# Side-chain changes in a minibinder against a MarR-type helix-turn-helix protein

The target was a protein containing a MarR-type helix-turn-helix domain, and the binder was a 64-residue minibinder. All structures and outcomes here were computed, and none was measured in an assay.

Target sequence, possibly one domain of the full protein: MSKKSSAENTRWLNPDEERAWRAYRRMVVAVQAATARDLAAVGLSEPDYEVLSTLSERPDHTSTLREQAAKMRWSRSRLSRHATRMEARGLLERAPDPADGRGCFLVLTAHGLDTLKNAAPTHVASARRHFIDRLSPEDLSALERIARKLEDVEG

Starting design: MKIINGKTLEEYAELSKKLYDKEKGLEFERALYLVAFLYGLSQDESEELYDWAKNDERFSKYLK

Co-folded model of the target and the binder:
């Protein structure tokens, strides 16, 4: 039974819509927490892996901090803090951006690349165990269809 | 105390600590942002939660 809205102009979610919205958020959290557990065994957090993998895909293994934060949908301050910890671990380096005196480049190190390569099998196995292998072919098709419906905005 | 989406920042930090304790290998900072996501905090509200936890005696030690 849907509830009547008590707010004058708000189109509140009905119970089915509320359950779906909550399920989406809980699913994201559950998968990411489980993946974090598996990646810790190879010395990485999930954000470590995302920074390393996206930098490795660039021709020069380099991105501005601003572009990387936008790609991850993080604030620049959050990424800057995380990058400082990664730099202390030798996974990446910062370099001044000569075109932007207030910006910097994040540069993947050889150690960072090796760490990523060694972790990739664990990351794939984690994605299988905690997400892919738990879904039917119908579920996977529905997920792709839903994703296409929601991808209307250029990044 | 300030209330965001039905809970105080302290309550969100406590939930984050529970998640952190439960999930081996999860960093506490990560747990804060996952809990913020779970409860629909905006990006600005999520940064506010991080800043609050950074300055709180119980939780700041987990954010190094």
């Amino acid at each position: 039974m849907s509830k009547k809205s008590s707010a004058e102009n708000t189109r509140w979610l009905n119970p089915d819509e509320e359950r779906a919205w909550r399920a989406y958020r809980r699913m994201v959290v559950a998968v990411q927490a489980a993946t974090a557990r598996d990646l810790a065994a190879v010395g990485l957090s999930e954000p470590d892996y995302e920074v390393l993998s996206t930098l490795s895909e660039r021709p020069d293994h380099t991105s501005t901090l601003r572009e990387q934060a936008a790609k991850m949908r993080w604030s620049r301050s959050r990424l800057s803090r995380h990058a400082t910890r990664m730099e202390a671990r030798g996974l990446l380096e910062r370099a001044p951006d000569p075109a932007d005196g207030r910006g910097c480049f994040l540069v993947l190190t050889a150690h960072g690349l090796d760490t990523l390569k060694n972790a990739a099998p664990t990351h794939v196995a984690s994605a299988r165990r905690h997400f892919i292998d738990r879904l039917s072919p119908e579920d996977l098709s529905a997920l792709e269809r839903i994703a296409r419906k929601l991808e209307d905005v250029e990044g | 105390m300030k209330i965001i989406n039905g809970k105080t920042l302290e309550e969100y930090a406590e939930l984050s600590k529970k998640l952190y304790d439960k999930e081996k290998g999860l960093e506490f900072e990560r747990a804060l942002y996952l809990v913020a996501f779970l409860y629909g905090l905006s990006q600005d509200e999520s940064e506010e939660l991080y800043d609050w936890a950074k300055n709180d005696e119980r939780f700041s030690k987990y954010l190094k």

The starting design sat with its second helix across the target. On one side, binder Leu34, Phe37 and Leu38 lay against the target helix running through Tyr24 to Gln32. On the other, binder Glu29 and Tyr33 met a helix bearing Arg78, Arg81 and Arg85. The binder's third helix added Gln43, Glu47 and Tyr50 near target Ser75 and Arg81, while the loop before its second helix reached target Ala33 and Arg37.

Each step was made on the parent, meaning the best design up to then, and compared with it.

## The second helix and its neighbours

Step 1. After Leu34Tyr, the modelled interface was much less stable. Binder Leu34 had packed against target Gln32, and the variant could not be placed with confidence. A long, rigid phenol ring may not have fitted where the leucine sat. The starting design remained the parent.

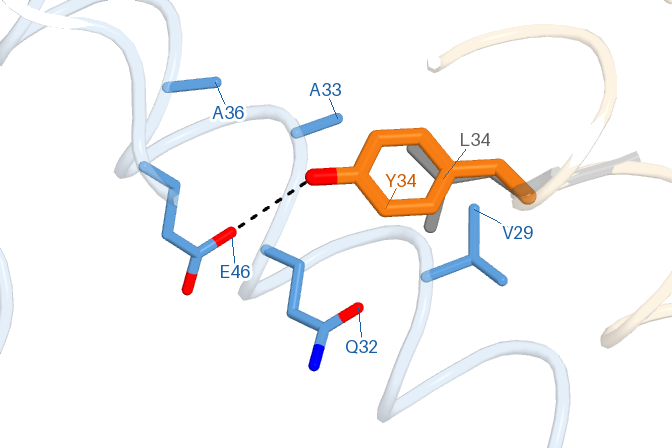
Leu34Tyr near target Val29, Gln32 and Ala33, with the old side chain gray, the new one orange and target residues blue. Each close-up shows one of several predicted models, with close polar atoms joined by dashes; the description keeps to bonds found in a majority of the models.

Step 2. With Phe37Val, the complex was predicted to form far less readily. The binder's phenyl ring had rested on target Tyr24, Arg25 and Val28, and no reliable pose emerged without it. Valine is also hydrophobic, but probably too short to span that patch, and its branching suits helices poorly. The change was dropped.

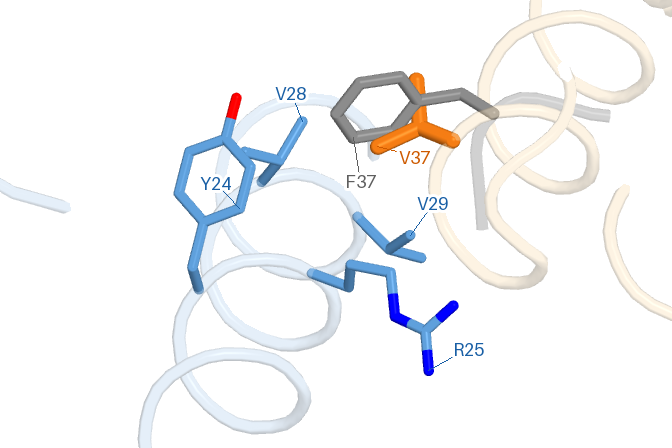
Phe37Val beside target Tyr24, Arg25, Val28 and Val29.

Step 3. The call for Glu29Arg was that predicted binding fell sharply. Binder Glu29 had formed salt bridges with target Arg81 and Arg85. The variant's placement was uncertain, but reversing the charge presumably turned that attraction into repulsion. The parent kept its glutamate.

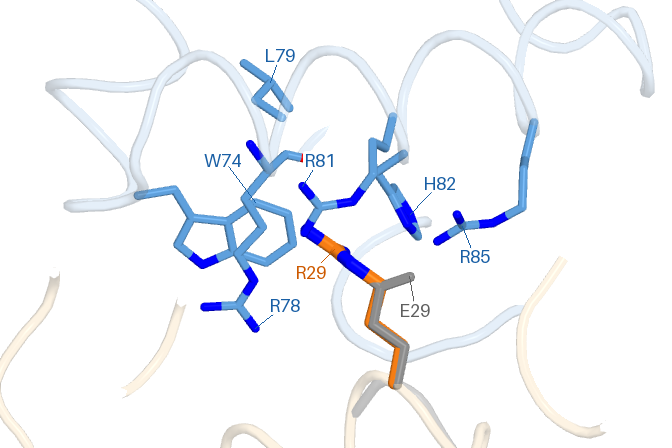
Glu29Arg laid onto the parent's pose, near target Arg78, Arg81, His82 and Arg85.

Step 4. Given Tyr33Arg, the model expected greatly diminished binding. Binder Tyr33 had packed against target Arg78 and hydrogen-bonded to Arg81, whereas the variant found no dependable position. An aromatic ring can lie favorably against arginine, so its loss was a likely cost, perhaps compounded by the added positive charge. The change was not kept.

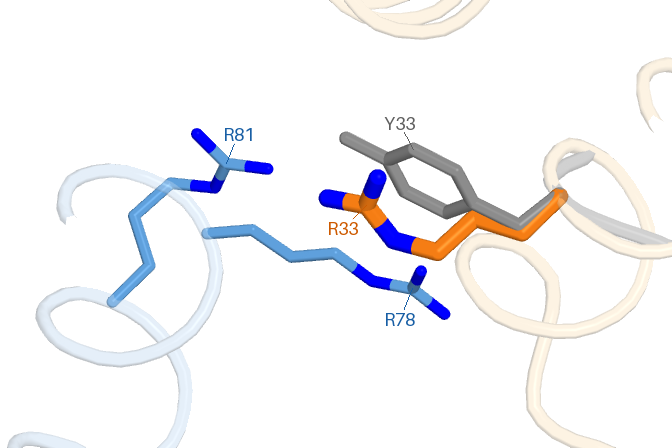
Tyr33Arg laid onto the parent's pose, with target Arg78 and Arg81.

Step 5. Lys24Met, Glu29Asp and Phe37Leu were made together, and they severely impaired predicted binding. In the parent, Lys24 had leaned on target Arg37, Glu29 had paired with target Arg81 and Arg85, and Phe37 had covered the patch around target Val28. No trustworthy pose resulted. Aspartate's shorter reach or the missing ring could have mattered, but no single change could be blamed, and none was retained.

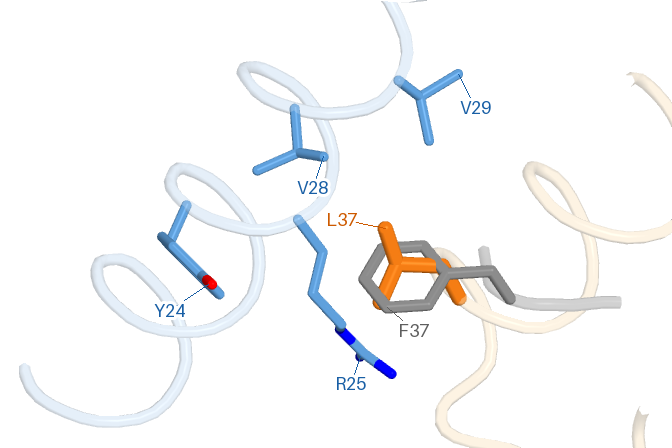
Phe37Leu with target Tyr24, Arg25, Val28 and Val29.

Step 6. All told, the Leu38Gln variant was predicted to bind about as strongly as the parent. Binder Leu38 had packed against target Arg25, Arg26 and Val29, and glutamine kept only the Val29 contact. That a polar side chain could stand in suggested a partly exposed position where the other contacts added little. The parent stayed as it was.

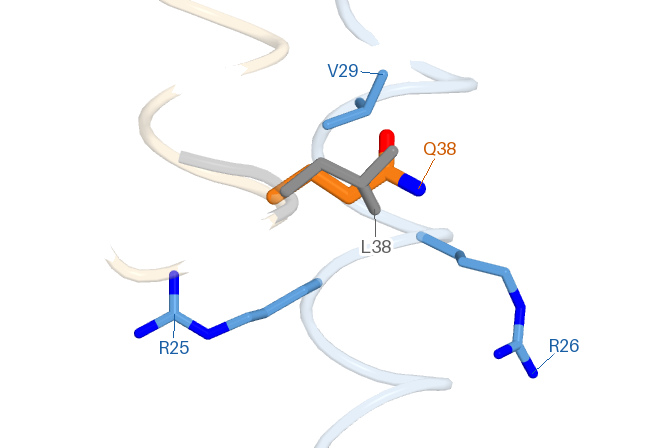
Leu38Gln against target Arg25, Arg26 and Val29.

## The flanking loop and the helical contacts

Step 7. After Glu27Leu, Leu38Val and Gln43Tyr, the computed interface was far less stable. Binder Glu27 had sat near the like charge of target Asp48, Leu38 had lain across target Arg25, Arg26 and Val29, and Gln43 had hydrogen-bonded to the backbone of target Arg73 while packing on Ser75. The variant had no clear binding position. Any relief of repulsion may have been outweighed by replacing that amide with a bulky ring, though the changes were not separated. All were discarded.

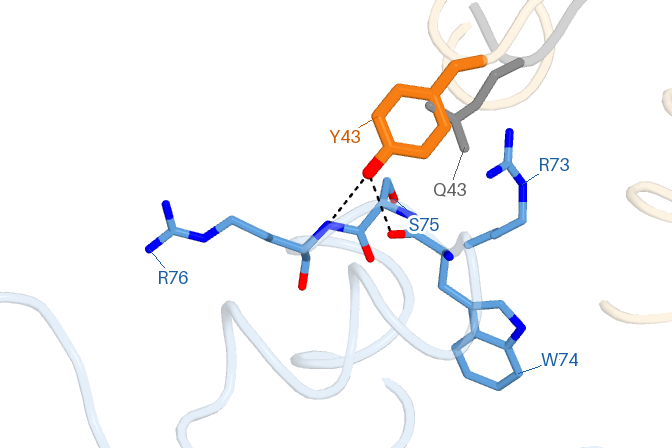
Gln43Tyr beside target Arg73, Trp74, Ser75 and Arg76.

Step 8. With Glu23Gln, Tyr33Phe and Leu34Met, the complex was expected to form less readily. These mild substitutions removed the charge with which binder Glu23 had paired with target Arg37, took away the Tyr33 hydroxyl that could bond to target Arg81, and reshaped the side chain against target Gln32. The pose was too uncertain to say which mattered. The parent was unchanged.

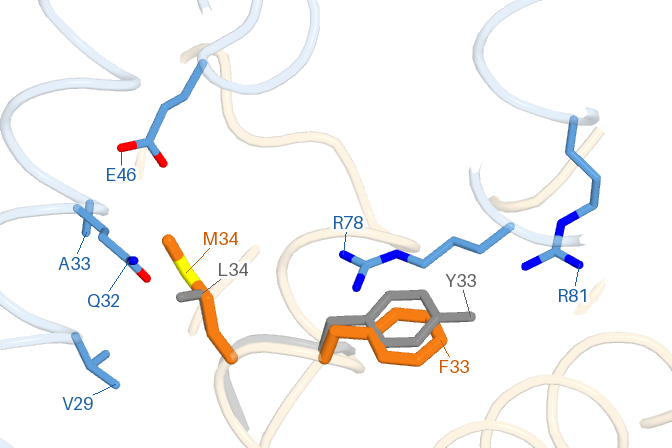
Leu34Met and Tyr33Phe, with target Val29, Gln32, Arg78 and Arg81.

Step 9. For Glu23Asp, Leu26Met and Phe37Gln, the call was that predicted binding went down. Binder Glu23 had contacted target Ala33 and Arg37, Leu26 had only grazed target Ala36, and Phe37 had packed on target Tyr24, Arg25 and Val28. The variant could not be docked convincingly. Losing the ring was a plausible cause, in line with step 2, but the loop changes may have contributed. The set was rejected.

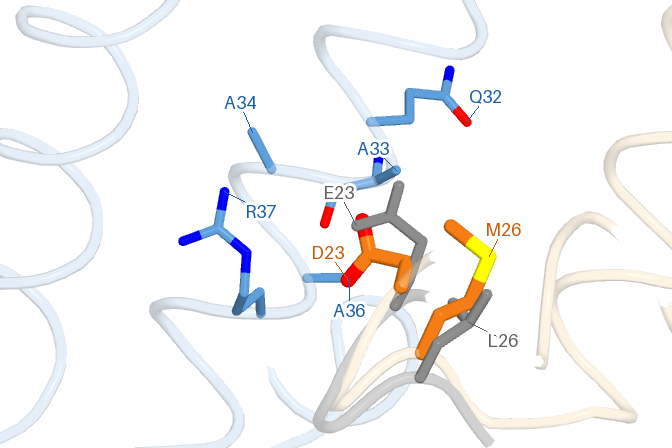
Glu23Asp and Leu26Met near target Ala33, Ala36 and Arg37.

Step 10. Given Tyr33Asn, the model expected much weaker binding. The tyrosine's contacts with target Arg78 and Arg81 gave way to an unresolved pose. Asparagine can hydrogen-bond and adds no charge, so this result, alongside Tyr33Arg, suggested that the ring and its reach were what the site needed. Tyr33 stayed.

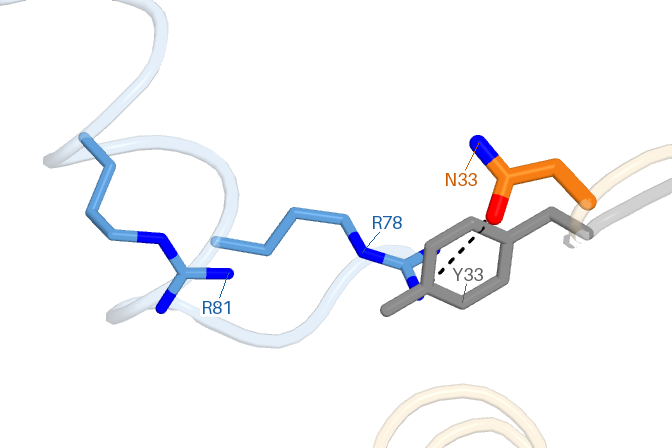
Tyr33Asn with target Arg78 and Arg81.

Step 11. Glu23Ala, made alone, improved predicted binding. Binder Glu23 had packed on target Ala33 and formed a salt bridge with Arg37. Alanine lost the bridge and only brushed Ala33, but binder Leu26 now packed against target Ala36. The loop may have settled closer, and an exposed salt bridge is often worth little because water competes for both charges. This variant became the parent.

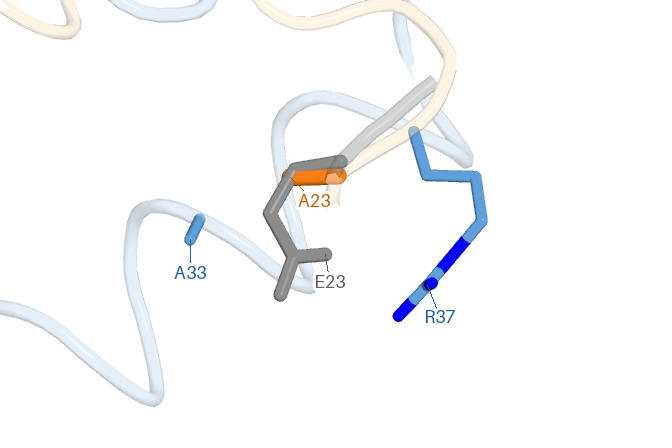
Glu23Ala beside target Ala33 and Arg37.

Step 12. All told, the Arg30Glu variant was computed to bind more strongly. In the parent, binder Arg30 had hydrogen-bonded to target Gln32 and packed on Pro47, but lay close to the positive charge of target Arg78. Glutamate kept the Pro47 packing, losing both the hydrogen bond and the like-charge pairing. Binder Lys24 also gained a backbone-to-backbone hydrogen bond with target Arg37. Relief of repulsion was a reasonable explanation. The new parent carried Ala23 and Glu30.

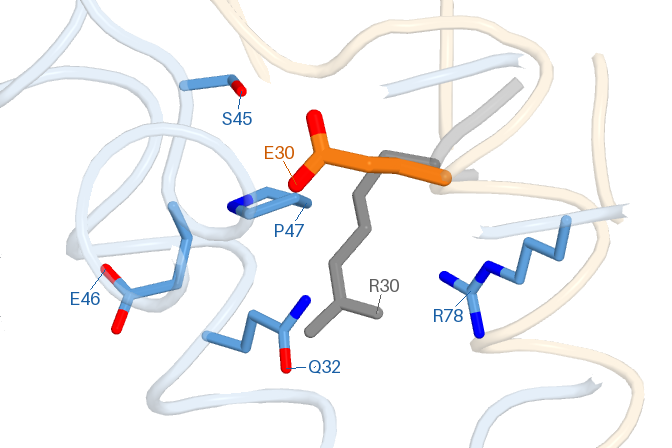
Arg30Glu among target Gln32, Glu46, Pro47 and Arg78.

Step 13. After Phe37Ala, the modelled interface was less stable. Binder Phe37 had packed on target Tyr24, Arg25 and Val28, with a backbone hydrogen bond to Arg25, and alanine held no lasting contact. Binder Leu38 also lost its packing on target Arg26, and the Lys24 backbone bond disappeared, suggesting that the ring steadied more than its own site. The drop was milder than with valine, though the parents differed. The change was dropped.

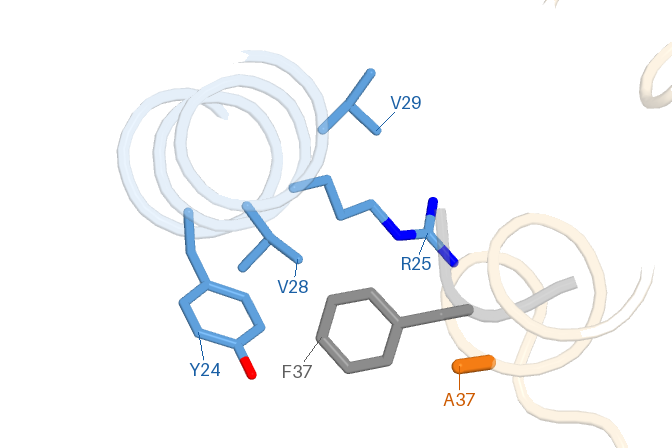
Phe37Ala facing target Tyr24, Arg25, Val28 and Val29.

Step 14. With Glu27Arg, Glu29Asp and Tyr33Ala, the complex was predicted to form much less readily. Binder Glu27 had lightly touched target Ser45, His82 and Arg85, while Glu29 and Tyr33 had engaged target Arg78, Arg81 and Arg85 between them. No credible pose remained. Adding a positive charge, shortening the acid and removing the ring could each have hurt beside those arginines. None was carried forward.

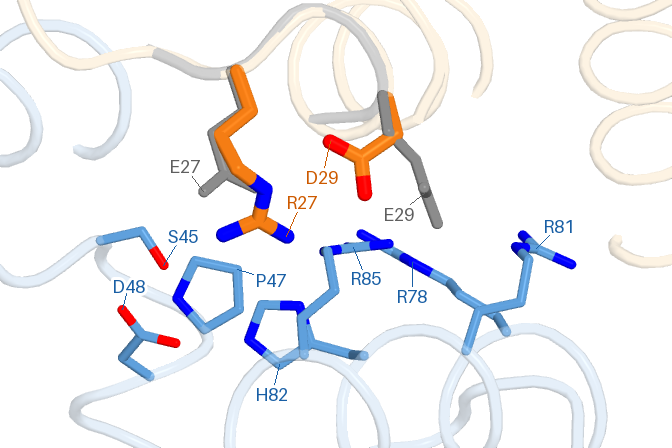
Glu27Arg and Glu29Asp laid onto the parent's pose, near target Ser45, Asp48, Arg81 and Arg85.

## The C-terminus and the interface rim

Step 15. The call for Lys64Gln was that predicted binding stayed flat. The binder's last residue had made only glancing contact with target Arg85, and glutamine made no persistent contact. A loose chain end was probably too peripheral for its charge to matter. The parent kept Lys64.

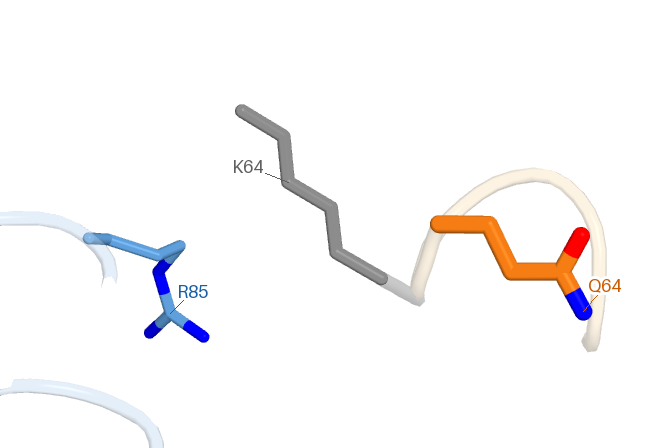
Lys64Gln near target Arg85.

Step 16. Given Ala23Glu, Glu30Gln and Leu38Ile, the model expected essentially unaltered binding. Binder positions 23 and 30 still packed on target Ala33 and Pro47, respectively. Ile38 kept the contact with target Val29 and traded the packing on Arg25 and Arg26 for a backbone hydrogen bond to Arg25. The backbone bonds of binder Lys24 and Phe37 were lost, as was the Leu26 packing on target Ala36. Either these contacts were minor or the changes offset one another. The parent stood.

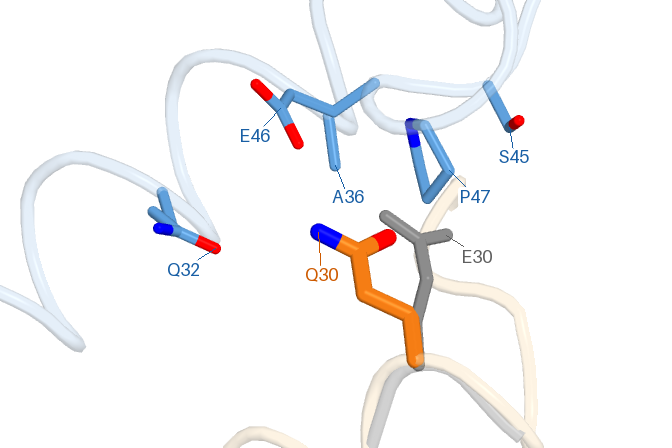
Glu30Gln with target Gln32, Ser45, Glu46 and Pro47.

Step 17. Ala23Ile did not appreciably move predicted binding. Isoleucine packed on target Ala33, as alanine had in the parent, and the backbone bond between binder Lys24 and target Arg37 was lost. The extra bulk apparently found nothing more to cover. The change was not adopted.

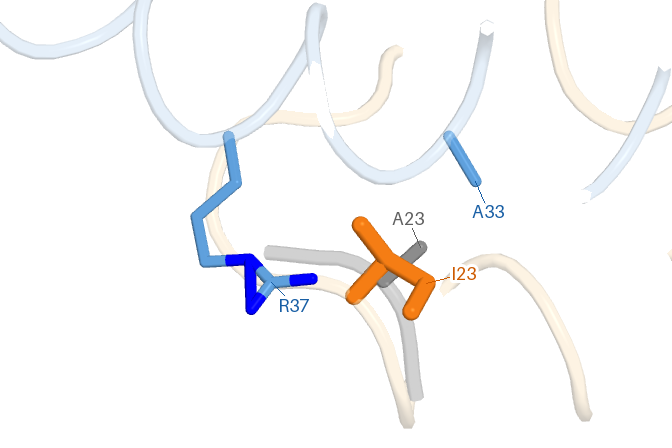
Ala23Ile beside target Ala33 and Arg37.

Step 18. All told, the variant with Ala23Glu, Glu30Gln and Lys54Ala was predicted to bind more strongly. Binder Glu23 and Gln30 kept the packing on target Ala33 and Pro47, and neither lysine nor alanine at position 54 touched the target steadily. Binder Glu27 gained a hydrogen bond to target Ser45, while the Lys24 backbone bond and the Leu26 packing were lost.

Step 16 had shared the first two changes without a gain, but it had also carried Leu38Ile, so Lys54Ala could not take sole credit. Alanine may have stabilized the third helix, or removing a positive charge may have suited the arginine-rich target. The contacts alone did not explain the gain. All three changes were kept.

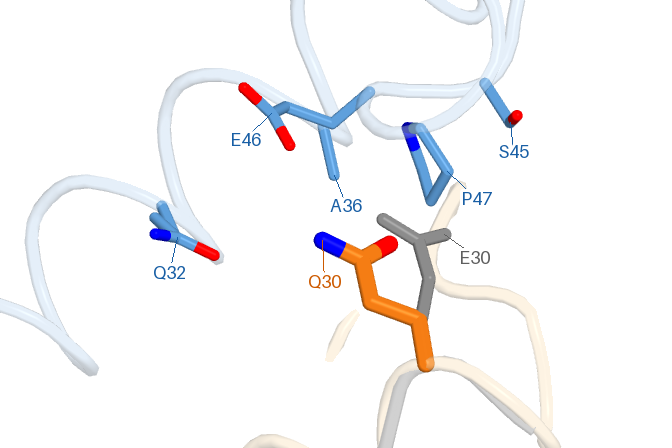
Glu30Gln near target Gln32, Ala36, Glu46 and Pro47.

## The resulting complex

The step 18 variant was the best design overall, with a confidently modelled interface and much better predicted binding than the start. Because position 23 had returned to glutamate, it differed from the starting design only by Arg30Gln and Lys54Ala.

Final design: MKIINGKTLEEYAELSKKLYDKEKGLEFEQALYLVAFLYGLSQDESEELYDWAANDERFSKYLK

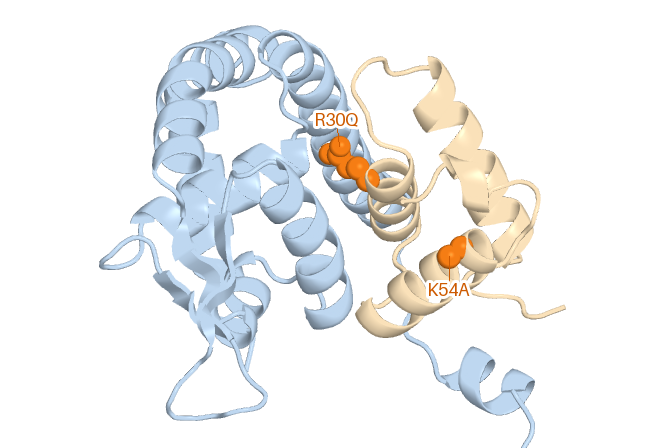
The whole final complex, with the target pale blue, the binder pale orange and the side chains that differ from the start as orange spheres.

## What this target wants from a binder

The predictions favored an interface carried by the binder's second helix: phenylalanine at 37 over target Tyr24, Arg25 and Val28, leucine at 34 against target Val29 and Gln32, tyrosine at 33 against target Arg78 and Arg81, and glutamate at 29 pairing with target Arg81 and Arg85. Binder Gln43, Glu47 and Tyr50 added hydrogen bonds along the target from Arg73 to Arg81, although none was changed on its own.

At binder position 30, the predictions favored glutamate or glutamine packed on target Pro47 over the original arginine. Positions 23, 38 and 64 looked more forgiving, and alanine at 54 was favored only as part of a combination. The things to avoid, by these predictions, were positive charge facing the target's Arg78, Arg81 and Arg85, loss of the aromatic ring at 33 or 37, and a side chain as bulky as tyrosine at 34.